# Designing a minibinder against a DUF937 domain-containing protein

The target is a DUF937 domain-containing protein from Burkholderiales; the sequence may be one domain of it.

Target sequence: MNIADLLKQYADSPTDTQADFDAVAKAVPPSVLGDGIADAMRSDKTPPFANMVGSLFGGSDPQQRAGLLSQLIRAAGPAILSSIGGGALGRIVQGLQAKDGAGQPEVSPADAAQVTPDELKEISATAEKQDPGIFDKIGAYYAQHPEVVKVLGGAALAIALGRMANRTPR

Starting binder, 80 residues and the first reference: PSFFERLRARMRRYARRIYRLVRRVYRLVRARYRSPEIDRRFRELERLVRTGENPGEALAAAPTLFEALAAQLLELERNQ

Structure prediction before any mutation:
């Protein structure tokens, strides 16, 4: 058998991880889906966390982008102040500090729309370093939006699907 | 069997089928070229498929390993 035949057999392999993910995501509690998403973000077989956050942000609507960014700012905590510049993210963080400090940081959809991919990558890396629980928090957040999760790609969906399938009772 | 038992079985079948394709290319490459890193990745894939405990991990790992092996085999064919 030559290499061209092997490549064709691989390309024609019948795996439908997206359809299986869709069916399982509808059938499990949101907590189980969130655990699967978090496991996909932790895996050494998926892209780096910051890249996966970039994909989620890009596939999200304005409200979801704001929510994701708010989670990342909270996880990064004070450490973000030493790593942000004067761009849109820096202005957002400064604006949140100028507001009453009672409650959790909340980013508006309009402000989130101005954040650049580089700024998002930086805050994602900071959040990951400062709060390893961020994987579970983002997992729980996007468990409410499983259609967006599919932008993470086949490896991520396979990891999530495997975890969801293994966590169900007999 | 339950919905989830059928799903796990389907995922294991997917993983076994892809593993067999990866193994065929791995044998072709290994006959001409040895890479300890590729050997480690192949052994890990083989372990994942054999145990059946984490079919999602096998399905995540196999495409990039297959692509690496296919690229190496094409390079060996070009240099003949």
């Amino acid at each position: 058998m030559n290499i061209a035949d092997l490549l064709k057999q691989y390309a024609d392999s019948p795996t439908d991880t997206q359809a299986d993910f869709d069916a399982v995501a509808k059938a499990v509690p949101p907590s189980v889906l969130g655990d699967g998403i978090a496991d996909a973000m932790r895996s050494d077989k998926t892209p780096p966390f910051a890249n996966m956050v970039g994909s989620l942000f890009g596939g999200s609507d304005p409200q979801q982008r704001a929510g994701l960014l708010s989670q990342l700012i909270r996880a990064a905590g004070p450490a973000i102040l030493s790593s942000i510049g004067g761009g849109a993210l820096g202005r957002i963080v400064q604006g949140l500090q100028a507001k009453d400090g009672a409650g959790q940081p909340e980013v508006s959809p309009a402000d989130a729309a101005q954040v650049t991919p580089d700024e998002l990558k930086e805050i994602s890396a900071t959040a990951e370093k400062q709060d390893p629980g961020i994987f579970d928090k983002i997992g729980a957040y996007y468990a409410q939006h499983p259609e967006v999760v599919k932008v993470l790609g086949g490896a991520a969906l396979a990891i999530a699907l495997g975890r969801m399938a293994n966590r169900t009772p007999r | 069997p339950s919905f989830f038992e059928r799903l796990r079985a389907r995922m294991r079948r997917y993983a076994r089928r892809i593993y067999r394709l990866v193994r065929r290319v791995y044998r072709l490459v290994r006959a001409r070229y040895r890479s300890p890193e590729i050997d480690r990745r192949f052994r890990e894939l083989e372990r994942l498929v054999r145990t059946g405990e984490n079919p999602g991990e096998a399905l995540a790992a196999a495409p990039t390993l297959f692509e690496a092996l296919a690229a190496q085999l094409l390079e060996l064919e070009r240099n003949q």

All structures here are modelled, and whether a substitution boosts, diminishes or preserves binding is judged by computation, not by experiment.

## Helix 1 near Met1 and Leu6, with glycine 56

The first variant carries two substitutions in the binder, valine 25 to tyrosine in helix 1 and glycine 56 to tryptophan at the start of helix 3. Together they are predicted to leave binding about unchanged, so the reference stays as it is. Val25 rests on the target's Leu6, whereas Tyr25 moves over to Met1. Gly56 only grazes the target, but Trp56 covers Ala158, Leu161, Gly162 and Ala165. Against that gain, the binder's Leu7 loses Asp20, Met11 loses Leu161 and Arg24 loses Met1. The new tryptophan contacts are probably paid for by those losses nearby.

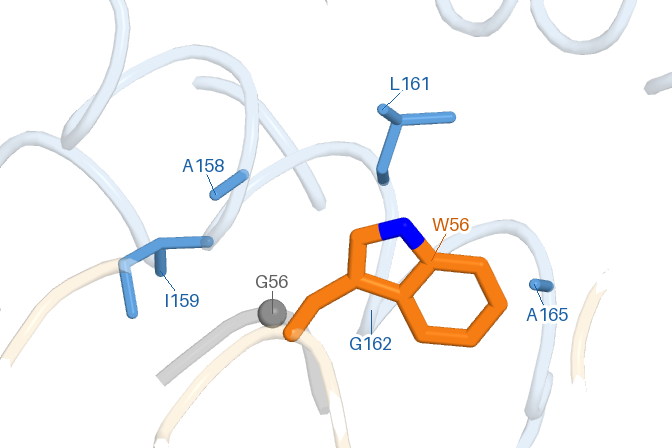
Glycine 56 to tryptophan, with the old side chain in gray, the new one in orange and the target's Ala158, Ile159, Leu161, Gly162 and Ala165 in blue. Only one of the repeated predictions is pictured each time, with dashes for its possible hydrogen bonds; the discussion ignores those that don't recur across predictions.

The next variant pairs leucine 28 to phenylalanine, further along helix 1, with glycine 56 to threonine. It is predicted to diminish binding strongly, and the reference is kept. In the reference, both residues sit at the margin: Leu28 just reaches the target's Leu6, and Gly56 lightly meets Ala158, Ile159 and Gly162. With the pair in place, the model no longer finds a dependable placement for the binder, so there are no new contacts to read. Size at position 56 is a poor explanation, since the much larger tryptophan is tolerated there in the previous variant. The old contacts do not show which substitution does the harm.

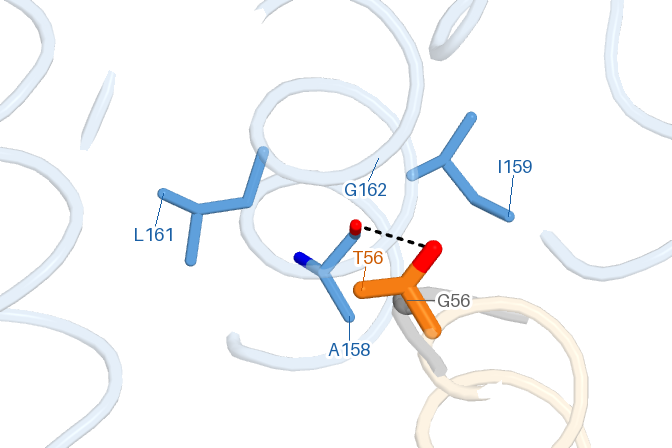
Glycine 56 to threonine, beside the target's Ala158, Ile159, Leu161 and Gly162.

## The middle of helix 1 and alanine 60

Methionine 11 to asparagine and leucine 21 to tyrosine both fall on the face of helix 1 that meets the target. This variant is predicted to diminish binding severely, and neither substitution is carried forward. Met11 lies against the target's Leu161 and Gly162, while Leu21 covers Gln9 and Tyr10. Once both are replaced, the binder has no reliable modelled position on the target. A likely contributor is the polar asparagine, which is a poor substitute for methionine against a greasy residue such as Leu161. The share due to Tyr21 cannot be separated.

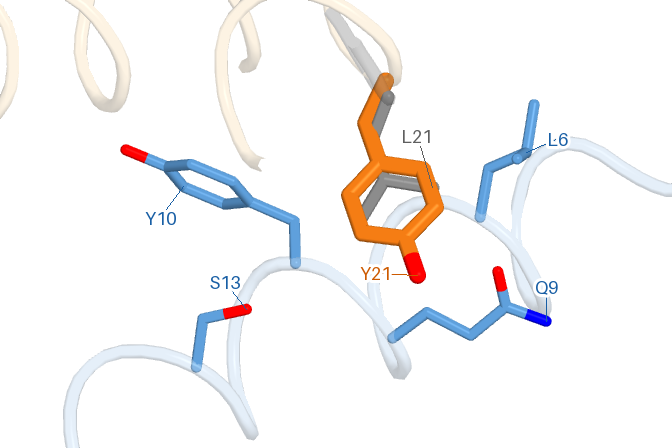
Leucine 21 to tyrosine, beside the target's Leu6, Gln9, Tyr10 and Ser13.

Attention moves to helix 3 with alanine 60 to phenylalanine and phenylalanine 66 to leucine. The pair is predicted to weaken binding by a large margin, leaving the reference in place. Ala60 is a small residue set closely against the target's Lys45, Ala155 and Ile159, and Phe66 lies over Leu7 and Tyr10. The variant yields no trustworthy arrangement at the site. One plausible reason is bulk, because a phenylalanine needs far more room than the alanine it replaces. Still, the loss of the ring at position 66 happens at the same time, so the blame stays shared.

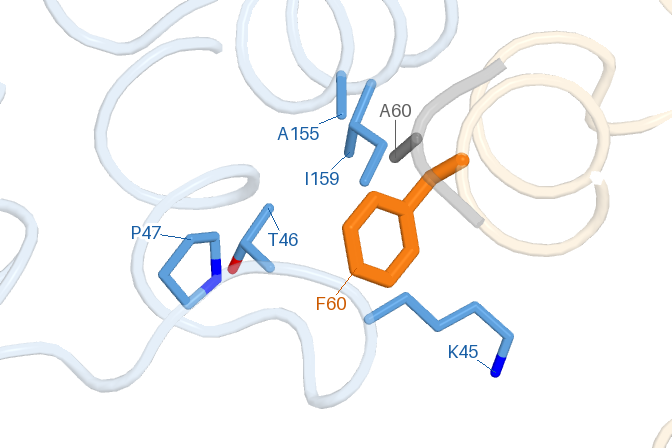
Alanine 60 to phenylalanine, beside the target's Lys45, Thr46, Pro47, Ala155 and Ile159.

Position 60 changes again in a variant that combines arginine 24 to glutamine with alanine 60 to leucine. Binding is predicted to drop sharply, and the reference does not move. Arg24, on helix 1, lies along the target's Met1 and Leu6 and hydrogen-bonds to Gln9. Ala60 keeps the same close contacts with Lys45, Ala155 and Ile159. Here too the model cannot place the binder with confidence. Leucine is also larger than alanine, so crowding at position 60 remains a reasonable inference, although the substitution at Arg24 could contribute.

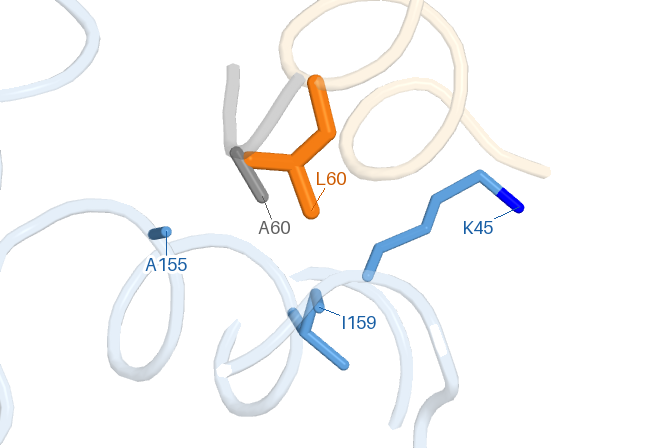
Alanine 60 to leucine, beside the target's Lys45, Ala155 and Ile159.

## Leucine 7, phenylalanine 66 and isoleucine 18

The next variant joins leucine 7 to tryptophan, in helix 1, with glutamate 53 to arginine, in the loop before helix 3. The prediction is a large loss of binding, and both substitutions are dropped. Leu7 packs against the target's Asp20 and Ala165. Glu53 contributes through its backbone, which hydrogen-bonds to Asn166, so that contact does not depend directly on its side chain. The altered binder has no dependable modelled placement. Tryptophan may simply be too large for the space leucine fills, but the variant does not test it alone.

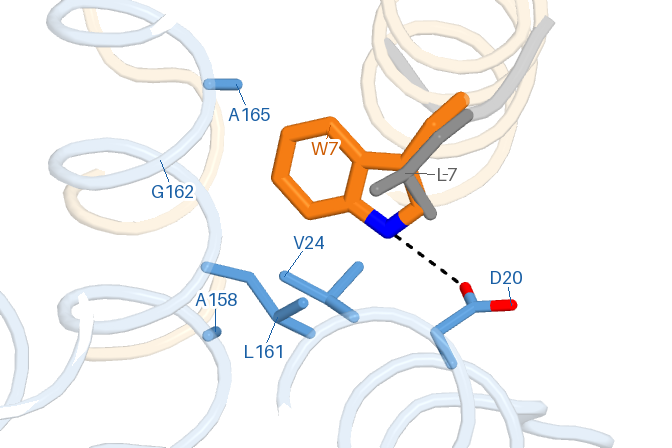
Leucine 7 to tryptophan, beside the target's Asp20, Val24, Ala158, Leu161, Gly162 and Ala165.

Arginine 17 to asparagine and phenylalanine 66 to tyrosine come together in the following variant. It is predicted to leave binding essentially level, and the reference is retained. Arg17 lies against the target's Pro14, which the shorter Asn17 hardly reaches. Tyr66 keeps the contacts with Leu7 and Tyr10, adds Leu6, and hydrogen-bonds through its side chain to the backbone of Leu6. Meanwhile the binder's Arg24 loses its own contact with Leu6. Tyrosine retains the aromatic ring of phenylalanine, which probably explains why the old contacts survive.

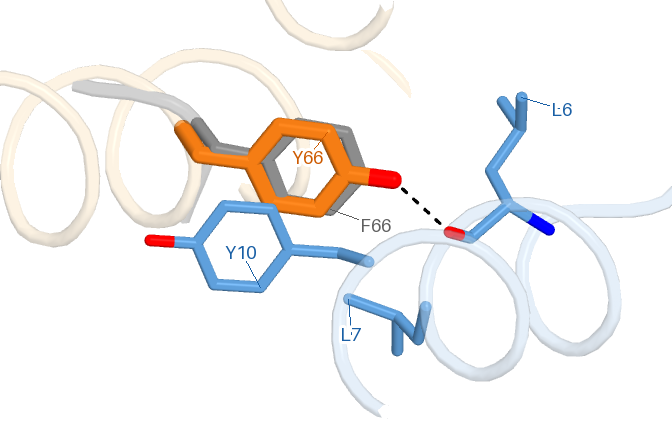
Phenylalanine 66 to tyrosine, beside the target's Leu6, Leu7 and Tyr10.

Isoleucine 18 to phenylalanine, in helix 1, is tried with alanine 60 to valine, in helix 3. The variant is predicted to diminish binding, and the reference stands. Ile18 only brushes the target's Tyr10, Ser13 and Thr15, while Phe18 settles firmly on Tyr10 and Ser13. Val60 holds on to Ala155 and Ile159 but gives up Lys45. Elsewhere, Arg12 and the backbone of Gly52 gain hydrogen bonds to Asn166, Pro55 gains Gly162, and Leu7 loses Asp20. With more contacts gained than lost, this tally does not account for the weaker prediction. Strain from a larger residue at position 60 is possible but not shown.

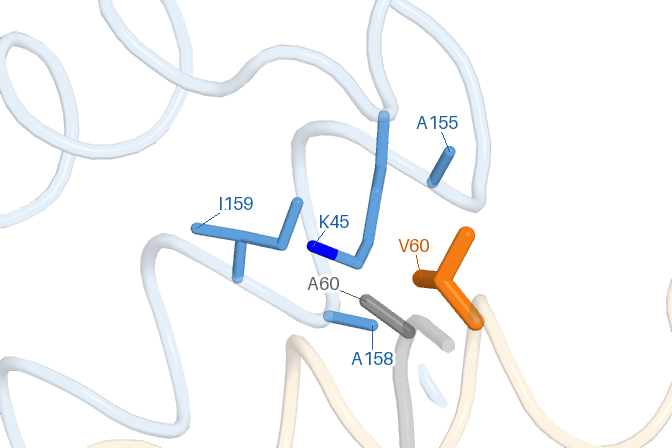
Alanine 60 to valine, beside the target's Lys45, Ala155, Ala158 and Ile159.

## Helix 1 at positions 14 and 24

Tyrosine 14 to arginine and arginine 24 to glutamate alter the charge at two points on helix 1. The variant is predicted to boost binding, and with both substitutions it becomes the new reference. Tyr14 lies on the target's Pro14 and Thr15; Arg14 instead forms a salt bridge with Asp20, the acid that the binder's Arg10 already engages. Glu24 keeps Leu6 but gives up Met1 and the hydrogen bond to Gln9. Around them, Phe66 gains Leu6, Glu67 gains a hydrogen bond to Tyr10, and Arg17 loses Pro14. The positive charge placed beside Asp20 is a likely source of the gain, though Glu24 may share in it.

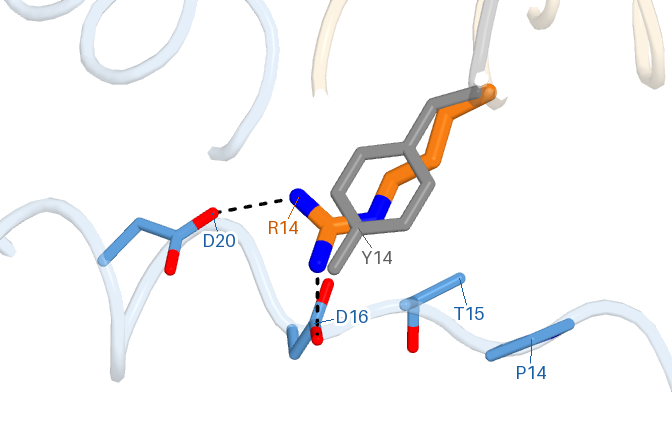
Tyrosine 14 to arginine, beside the target's Pro14, Thr15, Asp16 and Asp20.

## Phenylalanine 4, leucine 7 and the start of helix 3

On this new reference, one variant brings phenylalanine 4 to histidine and leucine 7 to arginine. It is predicted to cut binding heavily, and the reference remains. Phe4 fills a largely apolar patch made by the target's Val24, Val28, Ala165 and Thr168, and Leu7 sits beside it on Asp20 and Ala165. No credible placement emerges for the variant. Both substitutions trade a greasy side chain for a more polar one, a poor match for valine and alanine neighbours. Which of them matters more is not resolved.

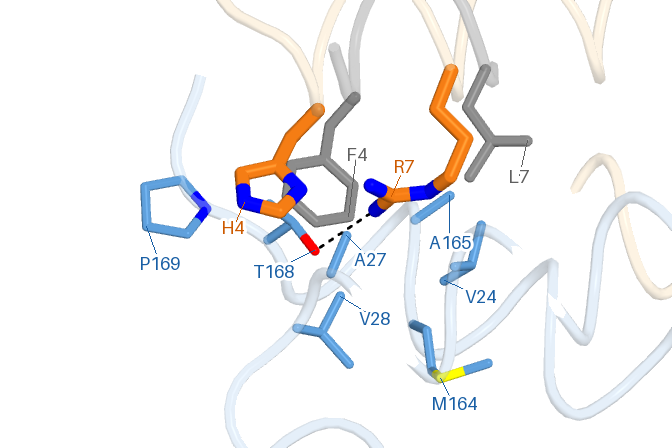
Phenylalanine 4 to histidine and leucine 7 to arginine, beside the target's Val24, Ala27, Val28, Met164, Ala165, Thr168 and Pro169.

Two small substitutions follow, glutamate 5 to aspartate and glycine 56 to alanine. Their predicted effect is to diminish binding, so neither is kept. Residue 5 has no steady contact with the target before or after. Gly56 lightly meets Ala158, Ile159 and Gly162, whereas Ala56 packs on Ile159. At the same time, the binder's Phe4 swaps Thr168 for Met164, and Glu57 no longer packs against Lys45. That last loss may matter, but the contacts do not reveal which substitution causes it.

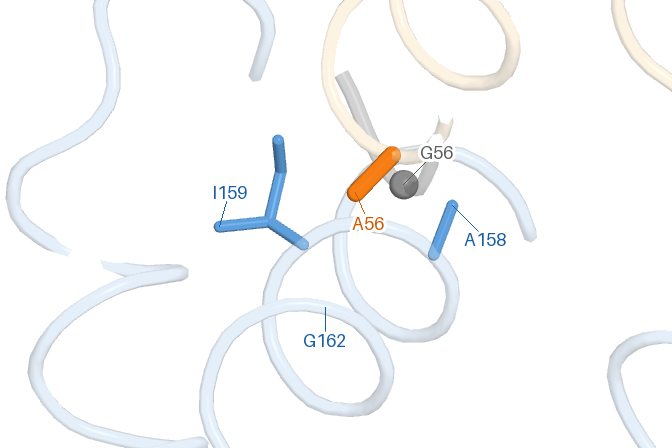
Glycine 56 to alanine, beside the target's Ala158, Ile159 and Gly162.

Phenylalanine 4 to tyrosine is combined with leucine 59 to phenylalanine, in helix 3. The variant is predicted to diminish binding greatly, and the reference is unchanged. Tyr4 keeps Val28 and Ala165, loses Val24 and Thr168, and picks up Pro169. Leu59 hardly meets the target's Ala158, while Phe59 packs on Ala158, Thr15 and Thr17. Glu57 also gains a hydrogen bond to Ser43. Contacts are therefore plentiful, and they do not explain the size of the drop.

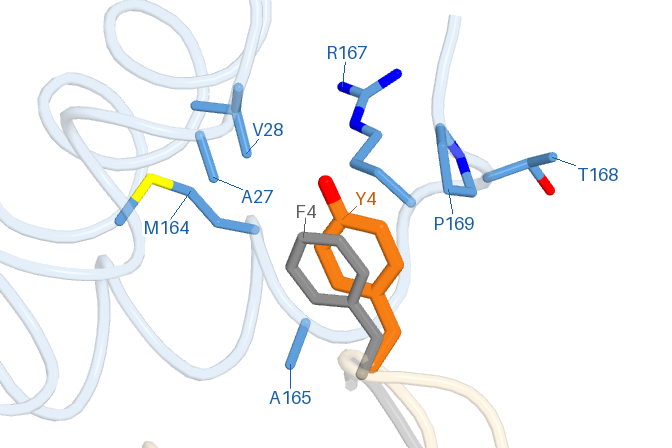
Phenylalanine 4 to tyrosine, beside the target's Ala27, Val28, Met164, Ala165, Arg167, Thr168 and Pro169.

## Helix 2 and the outer contacts

Isoleucine 38 to phenylalanine, in helix 2, goes with proline 63 to isoleucine, in helix 3. This variant is predicted to boost binding, and both substitutions join the reference. Residue 38 makes no steady contact with the target in either form. Pro63 just touches Tyr10, but Ile63 packs on Gly154 and Ala155, and the neighbouring Leu59 gains Ala158. The added greasy contact at position 63 probably helps; any contribution from Phe38 would have to be indirect.

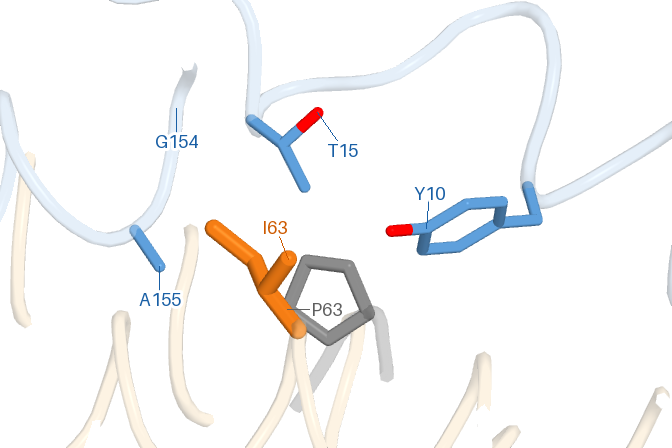
Proline 63 to isoleucine, beside the target's Tyr10, Thr15, Gly154 and Ala155.

Valine 25 to alanine and asparagine 54 to glutamate form another variant. Binding is predicted to hold steady, and the reference is not replaced. Val25 packs on the target's Leu6, which the shorter Ala25 can only skim. Residue 54, in the loop, has no steady contact either way. The contact between Val25 and Leu6 therefore seems to carry little weight, which agrees with the level result when tyrosine takes the same position.

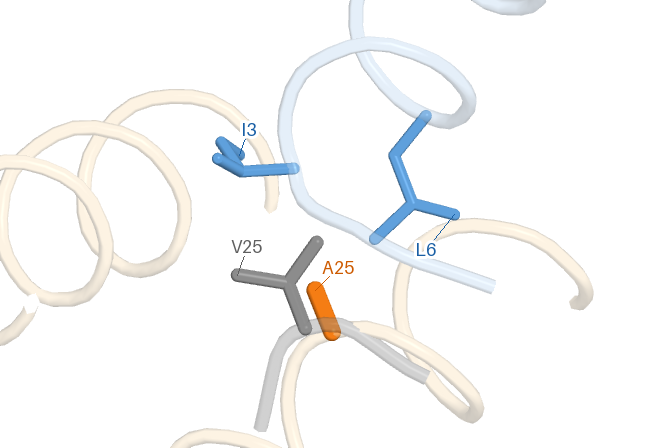
Valine 25 to alanine, beside the target's Ile3 and Leu6.

Leucine 48 to lysine, in helix 2, is paired with alanine 60 to leucine. The variant is predicted to diminish binding strongly, and the reference stays. Leu48 packs on the target's Lys45, but Lys48 has no steady contact, plausibly because two positive charges repel. Leu60 holds Ala155 and Ile159 and adds Lys45 and Ala158. Other contacts shift: Leu7 gains Val24, while Phe4 loses Ala165, Val25 loses Leu6 and Glu57 loses its packing on Lys45. The two substitutions cannot be weighed separately.

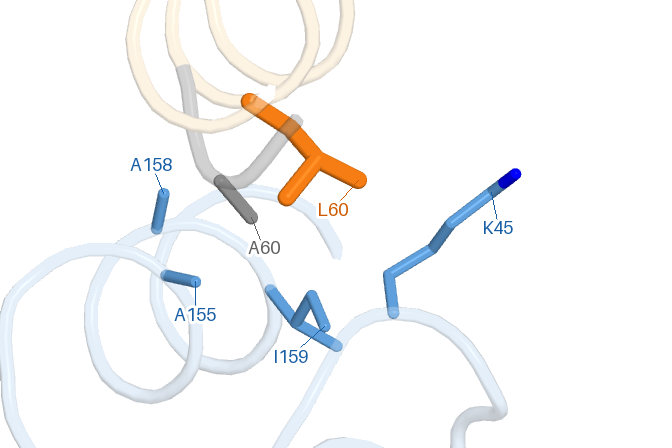
Alanine 60 to leucine, beside the target's Lys45, Ala155, Ala158 and Ile159.

## The best design

The overall best is the last reference, with Arg14, Glu24, Phe38 and Ile63. It is predicted to bind far better than the starting design.

Final binder: PSFFERLRARMRRRARRIYRLVREVYRLVRARYRSPEFDRRFRELERLVRTGENPGEALAAAITLFEALAAQLLELERNQ

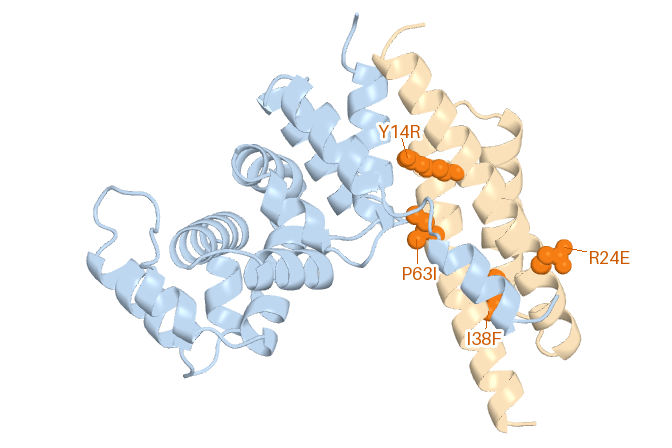
The whole final complex, with the target in pale blue, the binder in pale orange and the side chains that differ from the start as orange spheres.

## What this target wants from a binder

The predictions favor a greasy face on helix 1. Phe4 sits on Val28 and Ala165, Leu7 and Met11 meet Leu161, and Leu21 covers Gln9 and Tyr10. Every variant that alters one of these positions loses heavily, though always with a second substitution present. Keeping them apolar, without enlarging Leu7, is the cautious choice. Position 25 is more forgiving.

Beside that face, the target's Asp20 calls for positive charge, supplied by Arg10 and Arg14. Glu24 is compatible with Leu6, but its own value is untested.

On helix 3, position 60 is best left as alanine: valine, leucine and phenylalanine all appear only in losing variants, never alone. Position 63 favors isoleucine against Gly154 and Ala155, with some doubt because Phe38 arrives with it. Position 66 suits an aromatic ring over Leu7 and Tyr10. Glycine remains the safe option at position 56, where outcomes follow no simple trend with size.

Near Lys45, the predictions favor the acid Glu57 and the greasy Leu48, and give no support to adding a lysine.